Designing a minibinder against a Nocardia DUF4913 protein

The surface that the binder covers is mostly helical. It offers a stretch of alanine, valine, leucine and isoleucine side chains, interspersed with polar and aromatic groups, and an arginine in an adjoining loop. It belongs to a DUF4913 domain-containing protein from Nocardia, and the sequence used here may be one domain of that protein. The binder has 74 residues and meets it with two helices.

Target sequence: MPITSQDLVANHLEAVVRAAQARIDRYHAPEAPVWETEPALAVQDLAEILRGIRFTPTFPSLGRFVDDFLAKRHARQVTDINEVVWCPEWWQHAEALWKFGLLWQGYEHVRATGGPLEMSDFALHHIDPHMREMFDPRGPFKFCSVRHGHKDMLKPLPSRIDKAPDGLFAGPPTTTATLTVA

Starting binder: SEALKKALRKIQEEKERVERWLKETEEEIEEAEEEGDDEEKLERLKKRKKRYENLIVGIDLVIDELEEEIKEEQ

Here is the predicted structure of the unmutated complex.
């Protein structure tokens, strides 16, 4: 299932709250900074948090993010003799749903909270590597093409935990089980 | 709306933590004044108290913004 805008907003606000908690803890530490008698400095120090609260995604869905931004910004030669492949029905690939979902979340977060260079860093460190893997002729779009469309030829890697020894992955129960988004 | 309400509850919990630190600091100031501790220690405690008071002002602005956003969703 693709990540929703509700999931994205929730994850963004959780990150904003976590940053606030870390900032607040800093003022309790023995080496806390010596600001200050001025309330305005505390407000300024929390200003990133205030900006993050007023948050509306630029793109209303993962699909709009990919169509209007991610794919649109990547002009590539995708002929049969090229070293770049693409699937026009990318949502049929679990890896694309997952990684493009991560990119959409990161893009929207950096746009809302970032300073002058954070978007360039996001592109260099997150967009470019993920797109390089997606474009790779050996990657998830291997049997797909712009000309011929999606070919359902790759299968998920087999993993048979039902054949693992009993108790190998046992641990205490938790109410905060990690969300896994396909 | 649920995400905003969750954020509000967590920030309200943080405000309660800082209020406890402030109260503890106020008690330390009172004790230091009664025992006649040196002036340097008393000044450190008073600066710490002011730091928490300023932090609460900032946290209250965050709370106000969260409450406003929640109201606008209704």

All structures and outcomes here are computed rather than measured, with each effect judged at the predicted interface. Each mutant is made from the best design so far, initially the starting binder, and compared with it.

Mutant 1. Binder Glu68, on the second helix, becomes Asp. The glutamate only grazes the target's loop residue Arg54. Predicted affinity decreases sharply, and the edit is dropped. The mutant has no reliable placement on the target. Aspartate keeps the charge but is shorter and less favorable in a helix, which may matter, though so faint a contact does not explain so large a loss.

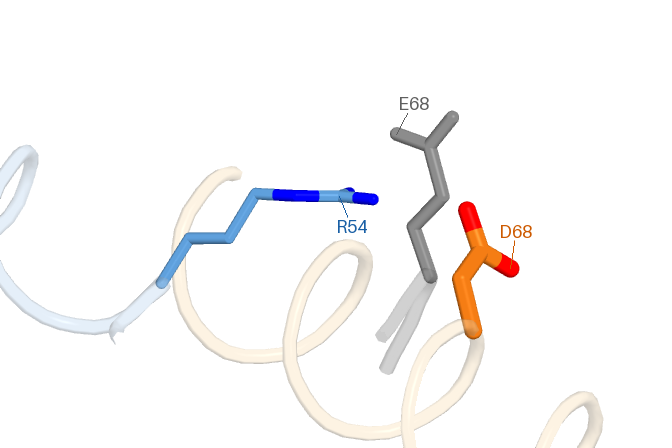
Binder Glu68 to Asp beside target Arg54, with the old side chain in gray, the new one in orange and the target's residues in blue. Dashes in these pictures mark polar contacts in a single prediction; the text goes by what most predictions agree on, which may be fewer bonds.

Mutant 2. Two edits fall on the second helix, Ile59 to His and Glu69 to Tyr. Ile59 lies against target Ile24, and Glu69 against target Arg54. The pair is predicted to bind far worse and is set aside. The model cannot settle on a bound arrangement. Histidine brings a polar ring to a hydrophobic contact, while tyrosine removes a negative charge near the arginine, so either could be responsible.

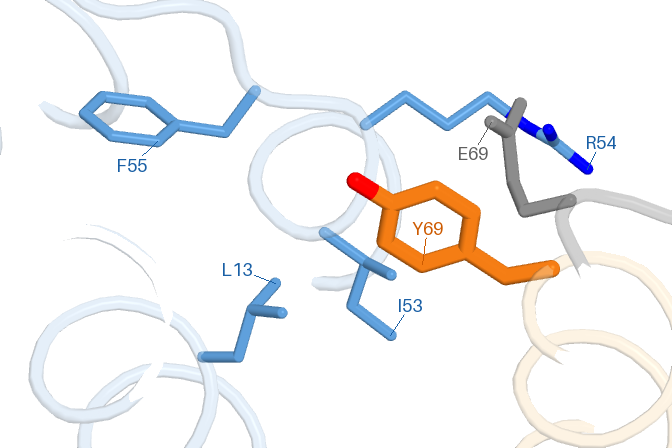
Binder Glu69 to Tyr, with target Leu13, Ile53, Arg54 and Phe55.

Mutant 3. The edit is Tyr52 to Lys, in the second helix, where the tyrosine forms a hydrogen bond with target His28. This is predicted to diminish binding, so Tyr52 stays. The lysine only brushes His28, and the hydrogen bond is gone. A flexible, charged chain is probably a poor substitute for a rigid ring that holds its hydroxyl in position.

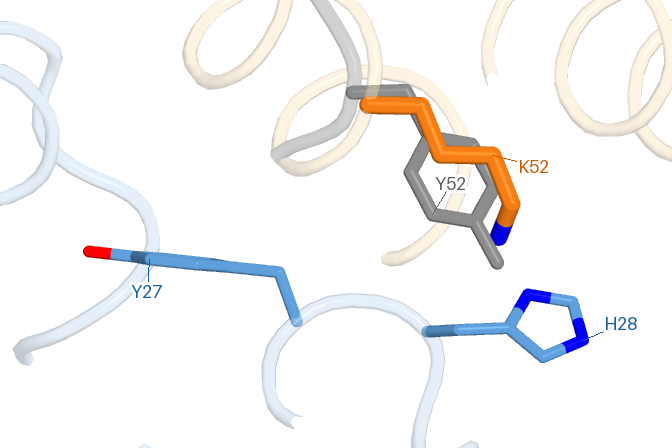
Binder Tyr52 to Lys, with target Tyr27 and His28.

Mutant 4. On the first helix, the edits are Glu14 to Tyr and Arg17 to Tyr. Glu14 rests against target Gln21 and Ile24, close to the like charge of target Asp25, while Arg17 makes a salt bridge with that aspartate. The mutant is predicted to bind much more weakly, and neither edit is kept. No trustworthy complex emerges. Giving up the salt bridge and fitting two bulky rings onto adjacent helical turns may outweigh any relief from charge repulsion.

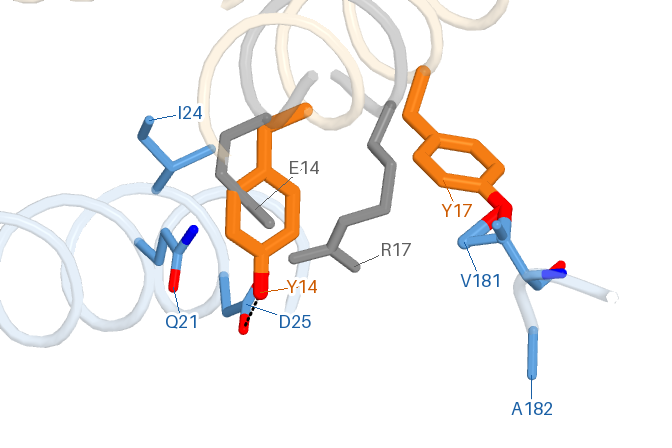
Binder Glu14 to Tyr and Arg17 to Tyr, with target Gln21, Ile24, Asp25, Val181 and Ala182.

Mutant 5. This mutant combines Leu4 to Lys with Leu55 to Ile. Leu4, early in the first helix, touches target Leu13, and Leu55, in the second, touches target Ile24 and Tyr27. Together the edits are predicted to be very harmful, and both leucines remain. Where the mutant would sit is uncertain. Lysine puts a charge into a nonpolar contact, and isoleucine branches closer to the backbone than leucine, so it may fit poorly despite its similar chemistry. The two effects cannot be separated.

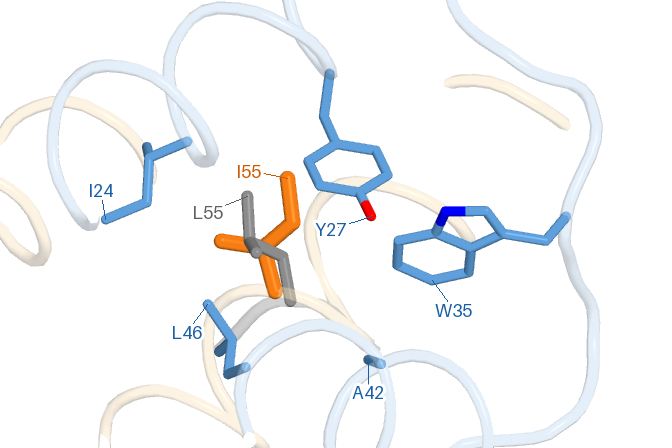
Binder Leu55 to Ile, laid onto the earlier design's pose, with target Ile24, Tyr27, Trp35, Ala42 and Leu46.

Mutant 6. Neighbors on the first helix change together, Lys10 to Arg and Ile11 to His. Both original side chains lean on target Val17. Predicted affinity decreases steeply, leaving the starting binder in place. The prediction gives no dependable binding position. Valine offers nothing to hydrogen-bonding groups, so histidine in place of a hydrophobic residue is a plausible cause, although the arginine may contribute.

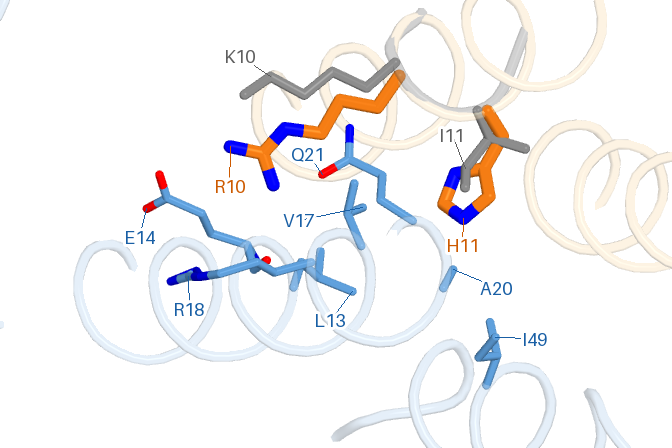
Binder Lys10 to Arg and Ile11 to His, laid onto the earlier design's pose, with target Leu13, Glu14, Val17, Arg18, Ala20, Gln21 and Ile49.

Mutant 7. Next comes Arg51 to Ala, on the second helix. The arginine lies along target Tyr27 and donates a hydrogen bond to its backbone. The mutant is predicted to bind better and becomes the best design so far. Ala51 now meets target Trp35, as does binder Arg48. Trimming the long side chain may let the helix settle against the tryptophan, and alanine also favors helix formation. A hydrogen bond is not always worth the bulk that comes with it.

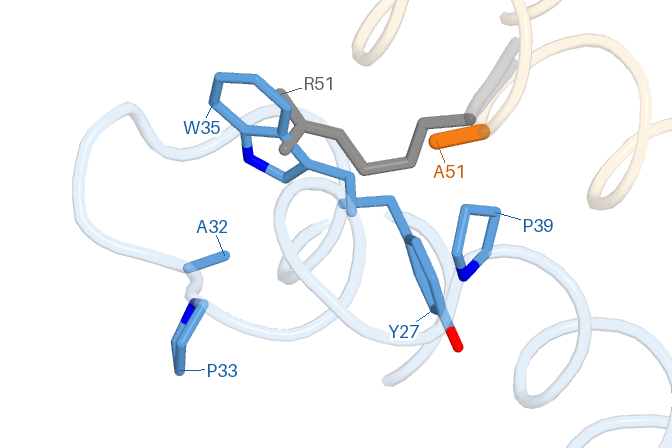
Binder Arg51 to Ala, with target Tyr27, Ala32, Pro33, Trp35 and Pro39.

Mutant 8. With Ala51 in place, the second helix receives Arg48 to Phe and Leu55 to Gln. Arg48 touches target Trp35, while Leu55 nestles among target Ile24, Tyr27, Ala42 and Leu46. The combination is predicted to diminish binding greatly and is discarded. It yields no convincing docked structure. Burying a polar amide in that largely nonpolar pocket is likely costly. Both replacements of Leu55 accompany large predicted losses, but each comes with a second edit, so the case for leucine is only suggestive.

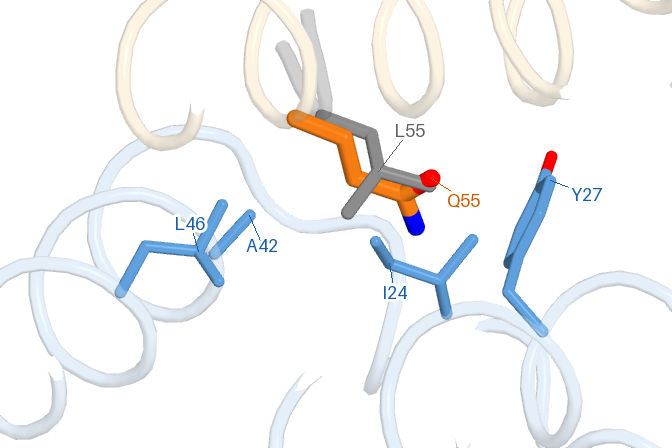
Binder Leu55 to Gln, with target Ile24, Tyr27, Ala42 and Leu46.

Mutant 9. The edits are Lys50 to Ala and Leu61 to Met, both on the second helix. Lys50 contacts target Pro39, and Leu61 just reaches target Val43 and Leu50. Predicted affinity increases, and both edits are carried forward. Ala50 keeps the proline contact, and Met61 lies against Leu50. Elsewhere, binder Ala51 meets target Pro39, binder Asn54 meets target Ala40, and binder Tyr52 gains a hydrogen bond to the backbone of target Tyr27. A smaller side chain beside the proline and a more flexible one farther along may seat the helix more closely, but neither can be credited alone.

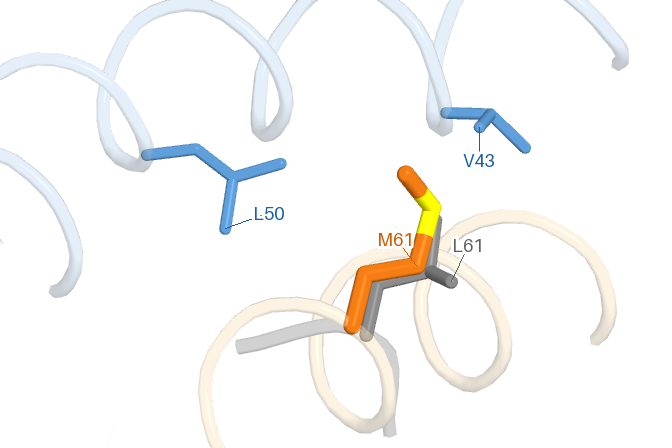
Binder Leu61 to Met, with target Val43 and Leu50.

Mutant 10. The first helix takes Ile11 to Met and Glu14 to Asn. Ile11 touches target Val17. Glu14 contacts target Gln21 and Ile24, hydrogen-bonding to the glutamine and still lying near target Asp25. The pair is predicted to boost binding, making this the best design so far. Met11 spans Val17 and target Ala20, while Asn14 stays against Gln21 and Ile24 without the hydrogen bond or the like charge. Longer nonpolar reach and less repulsion could each help, and asparagine avoids the bulk of the tyrosine tried earlier. The gain comes even though binder Asn54, Leu55 and Val57 lose touch with target Ala40, Leu46 and Val43, respectively.

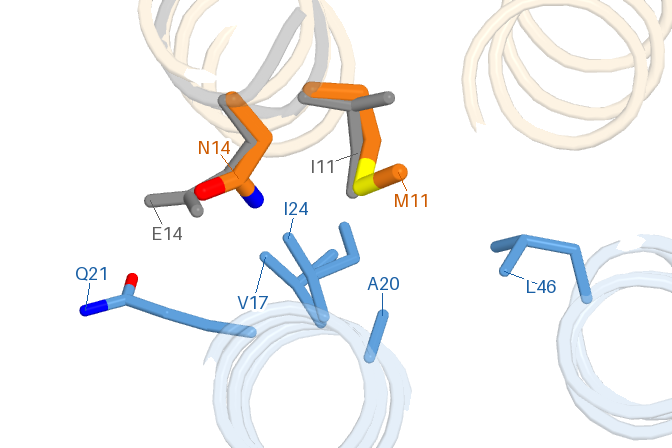
Binder Glu14 to Asn and Ile11 to Met, with target Val17, Ala20, Gln21, Ile24 and Leu46.

Mutant 11. One edit falls on each helix, Lys10 to Met and Glu65 to Asp. Lys10 rests on target Val17, while Glu65 lies across target Leu50 and Ile53 and forms a salt bridge with target Arg54. The mutant is predicted to bind more weakly and is not kept. Met10 still meets Val17, and Asp65 retains Leu50 and the salt bridge but no longer reaches Ile53. Binder Lys6 gains a salt bridge with target Glu14, yet binder Met11, Val62 and Glu69 lose their respective contacts with target Ala20, Ile53 and Arg54. Glutamate's extra carbon may matter for packing, though the methionine could share the blame.

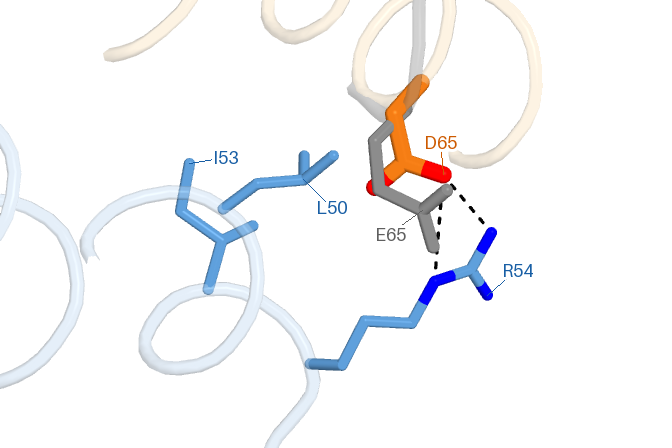
Binder Glu65 to Asp, with target Leu50, Ile53 and Arg54.

Mutant 12. Here the second helix carries Gly58 to Val and Glu69 to Gln. Gly58 makes a glancing contact with target Leu46, and Glu69 lies against target Arg54 in a salt bridge. The edits are predicted to be harmful, so the best design so far stands. Val58 presses on Leu46, and Gln69 trades the salt bridge for a hydrogen bond to the backbone of target Ile53. Binder Ala50 and Ala51 leave target Pro39, and binder Asn54 loses its hydrogen bond to the proline's backbone. The valine may wedge the helix away, and the lost charge may add to the cost.

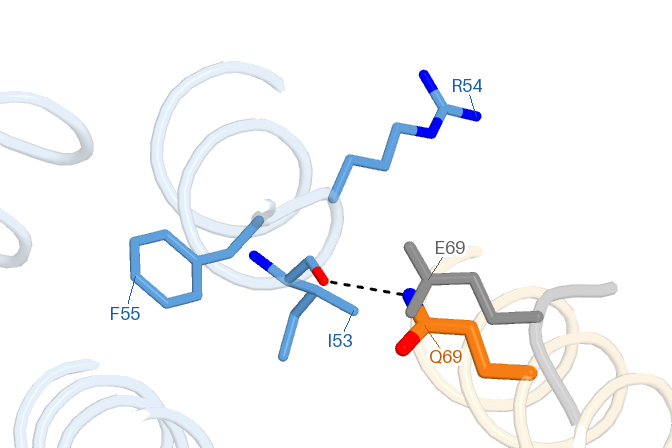
Binder Glu69 to Gln, with target Ile53, Arg54 and Phe55.

Mutant 13. This mutant pairs Arg20 to Lys, on the first helix, with Asn54 to Phe, on the second. Arg20 has no lasting contact with the target. Asn54 touches target Val43 and hydrogen-bonds to the backbone of target Pro39. Predicted affinity is essentially unchanged, and the edits are not adopted. Lys20 also stays clear of the target, while Phe54 covers target Pro39, Ala40 and Val43. Binder Leu55 and Val57 regain target Leu46 and Val43, respectively. The added nonpolar contact may roughly repay the lost hydrogen bond.

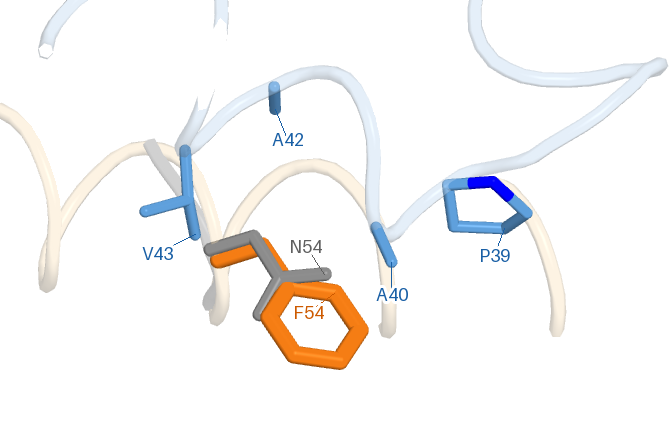
Binder Asn54 to Phe, with target Pro39, Ala40, Ala42 and Val43.

Mutant 14. The single edit is Gly58 to Leu, where the glycine skims target Leu46. The mutant is predicted to bind far worse, and glycine is retained. Leu58 reaches target Val43 and Ala47, binder Tyr52 meets target Trp35, and binder Leu55 meets target Leu46. However, Tyr52 loses its hydrogen bond to the backbone of target Tyr27, binder Met11 leaves target Ala20, and binder Ala50 leaves target Pro39. As with valine, a side chain here seems to displace the binder, which suggests that glycine allows a close approach.

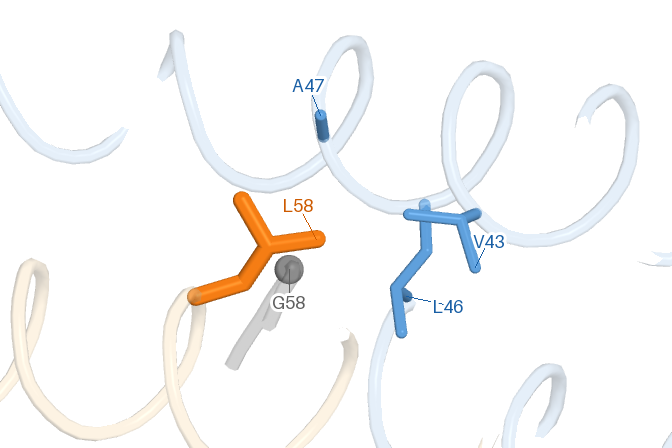
Binder Gly58 to Leu, with target Val43, Leu46 and Ala47.

Mutant 15. The edits are Arg48 to Lys and Leu66 to Phe, both on the second helix. Arg48 by now has no consistent target partner, and Leu66 touches target Ile53. The pair is predicted to be harmless but no more helpful, and it is not carried forward. Lys48 likewise finds no partner, while Phe66 bridges target Val17 and Ile53. Binder Leu55 and Val57 again pick up target Leu46 and Val43. There appears to be room for a ring, but the extra contacts do not explain why nothing is gained.

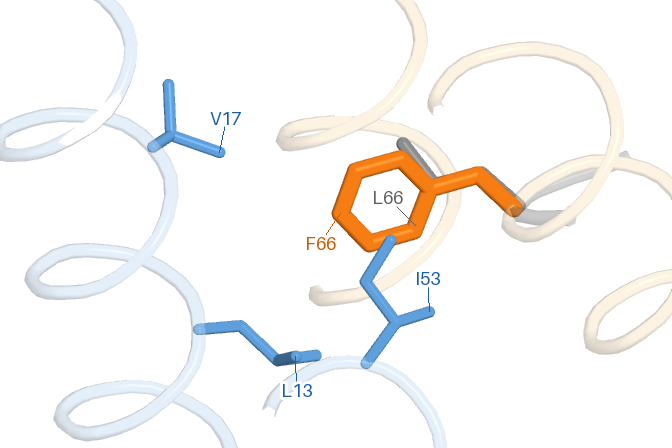
Binder Leu66 to Phe, with target Leu13, Val17 and Ile53.

The best design overall is mutant 10, which carries Ile11 to Met, Glu14 to Asn, Lys50 to Ala, Arg51 to Ala and Leu61 to Met. It is predicted to bind much more tightly than the starting binder, and its interface is modelled with confidence.

Final binder: SEALKKALRKMQENKERVERWLKETEEEIEEAEEEGDDEEKLERLKKRKAAYENLIVGIDMVIDELEEEIKEEQ

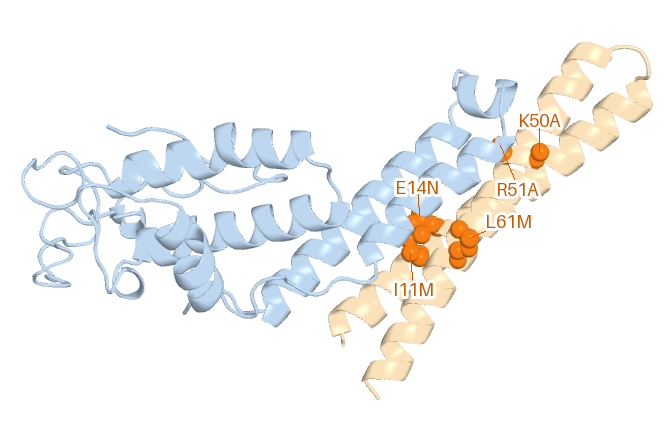
The whole final complex, with the target in pale blue, the binder in pale orange and the side chains that differ from the start as orange spheres.

The predictions favor a nonpolar core on this target. Binder Leu4 and Met11 cover target Leu13, Val17 and Ala20, binder Leu55 and Ile59 gather around target Ile24, and binder Val62 and Leu66 cover target Leu50 and Ile53. Small residues are favored where the second helix runs close, with alanine at binder positions 50 and 51 beside target Pro39 and glycine at 58. Met61 belongs to a favorable pair of edits, though it has no steady contact in the final model.

Around that core, the favored design has Tyr52 hydrogen-bonded to the backbone of target Tyr27, and it matches the target's charges. Binder Arg17 pairs with target Asp25, with a compact, neutral Asn14 nearby, and binder Glu65, Glu69 and Glu72 pair with target Arg54. Phenylalanine appears tolerated at binder position 54 or 66, without a predicted gain. The predictions argue against bulk at binder position 58, lysine at 52 and aspartate at 68. Less firmly, since those edits come in pairs, they also argue against polar groups in the core, shortening Glu65 and removing the charges that form salt bridges.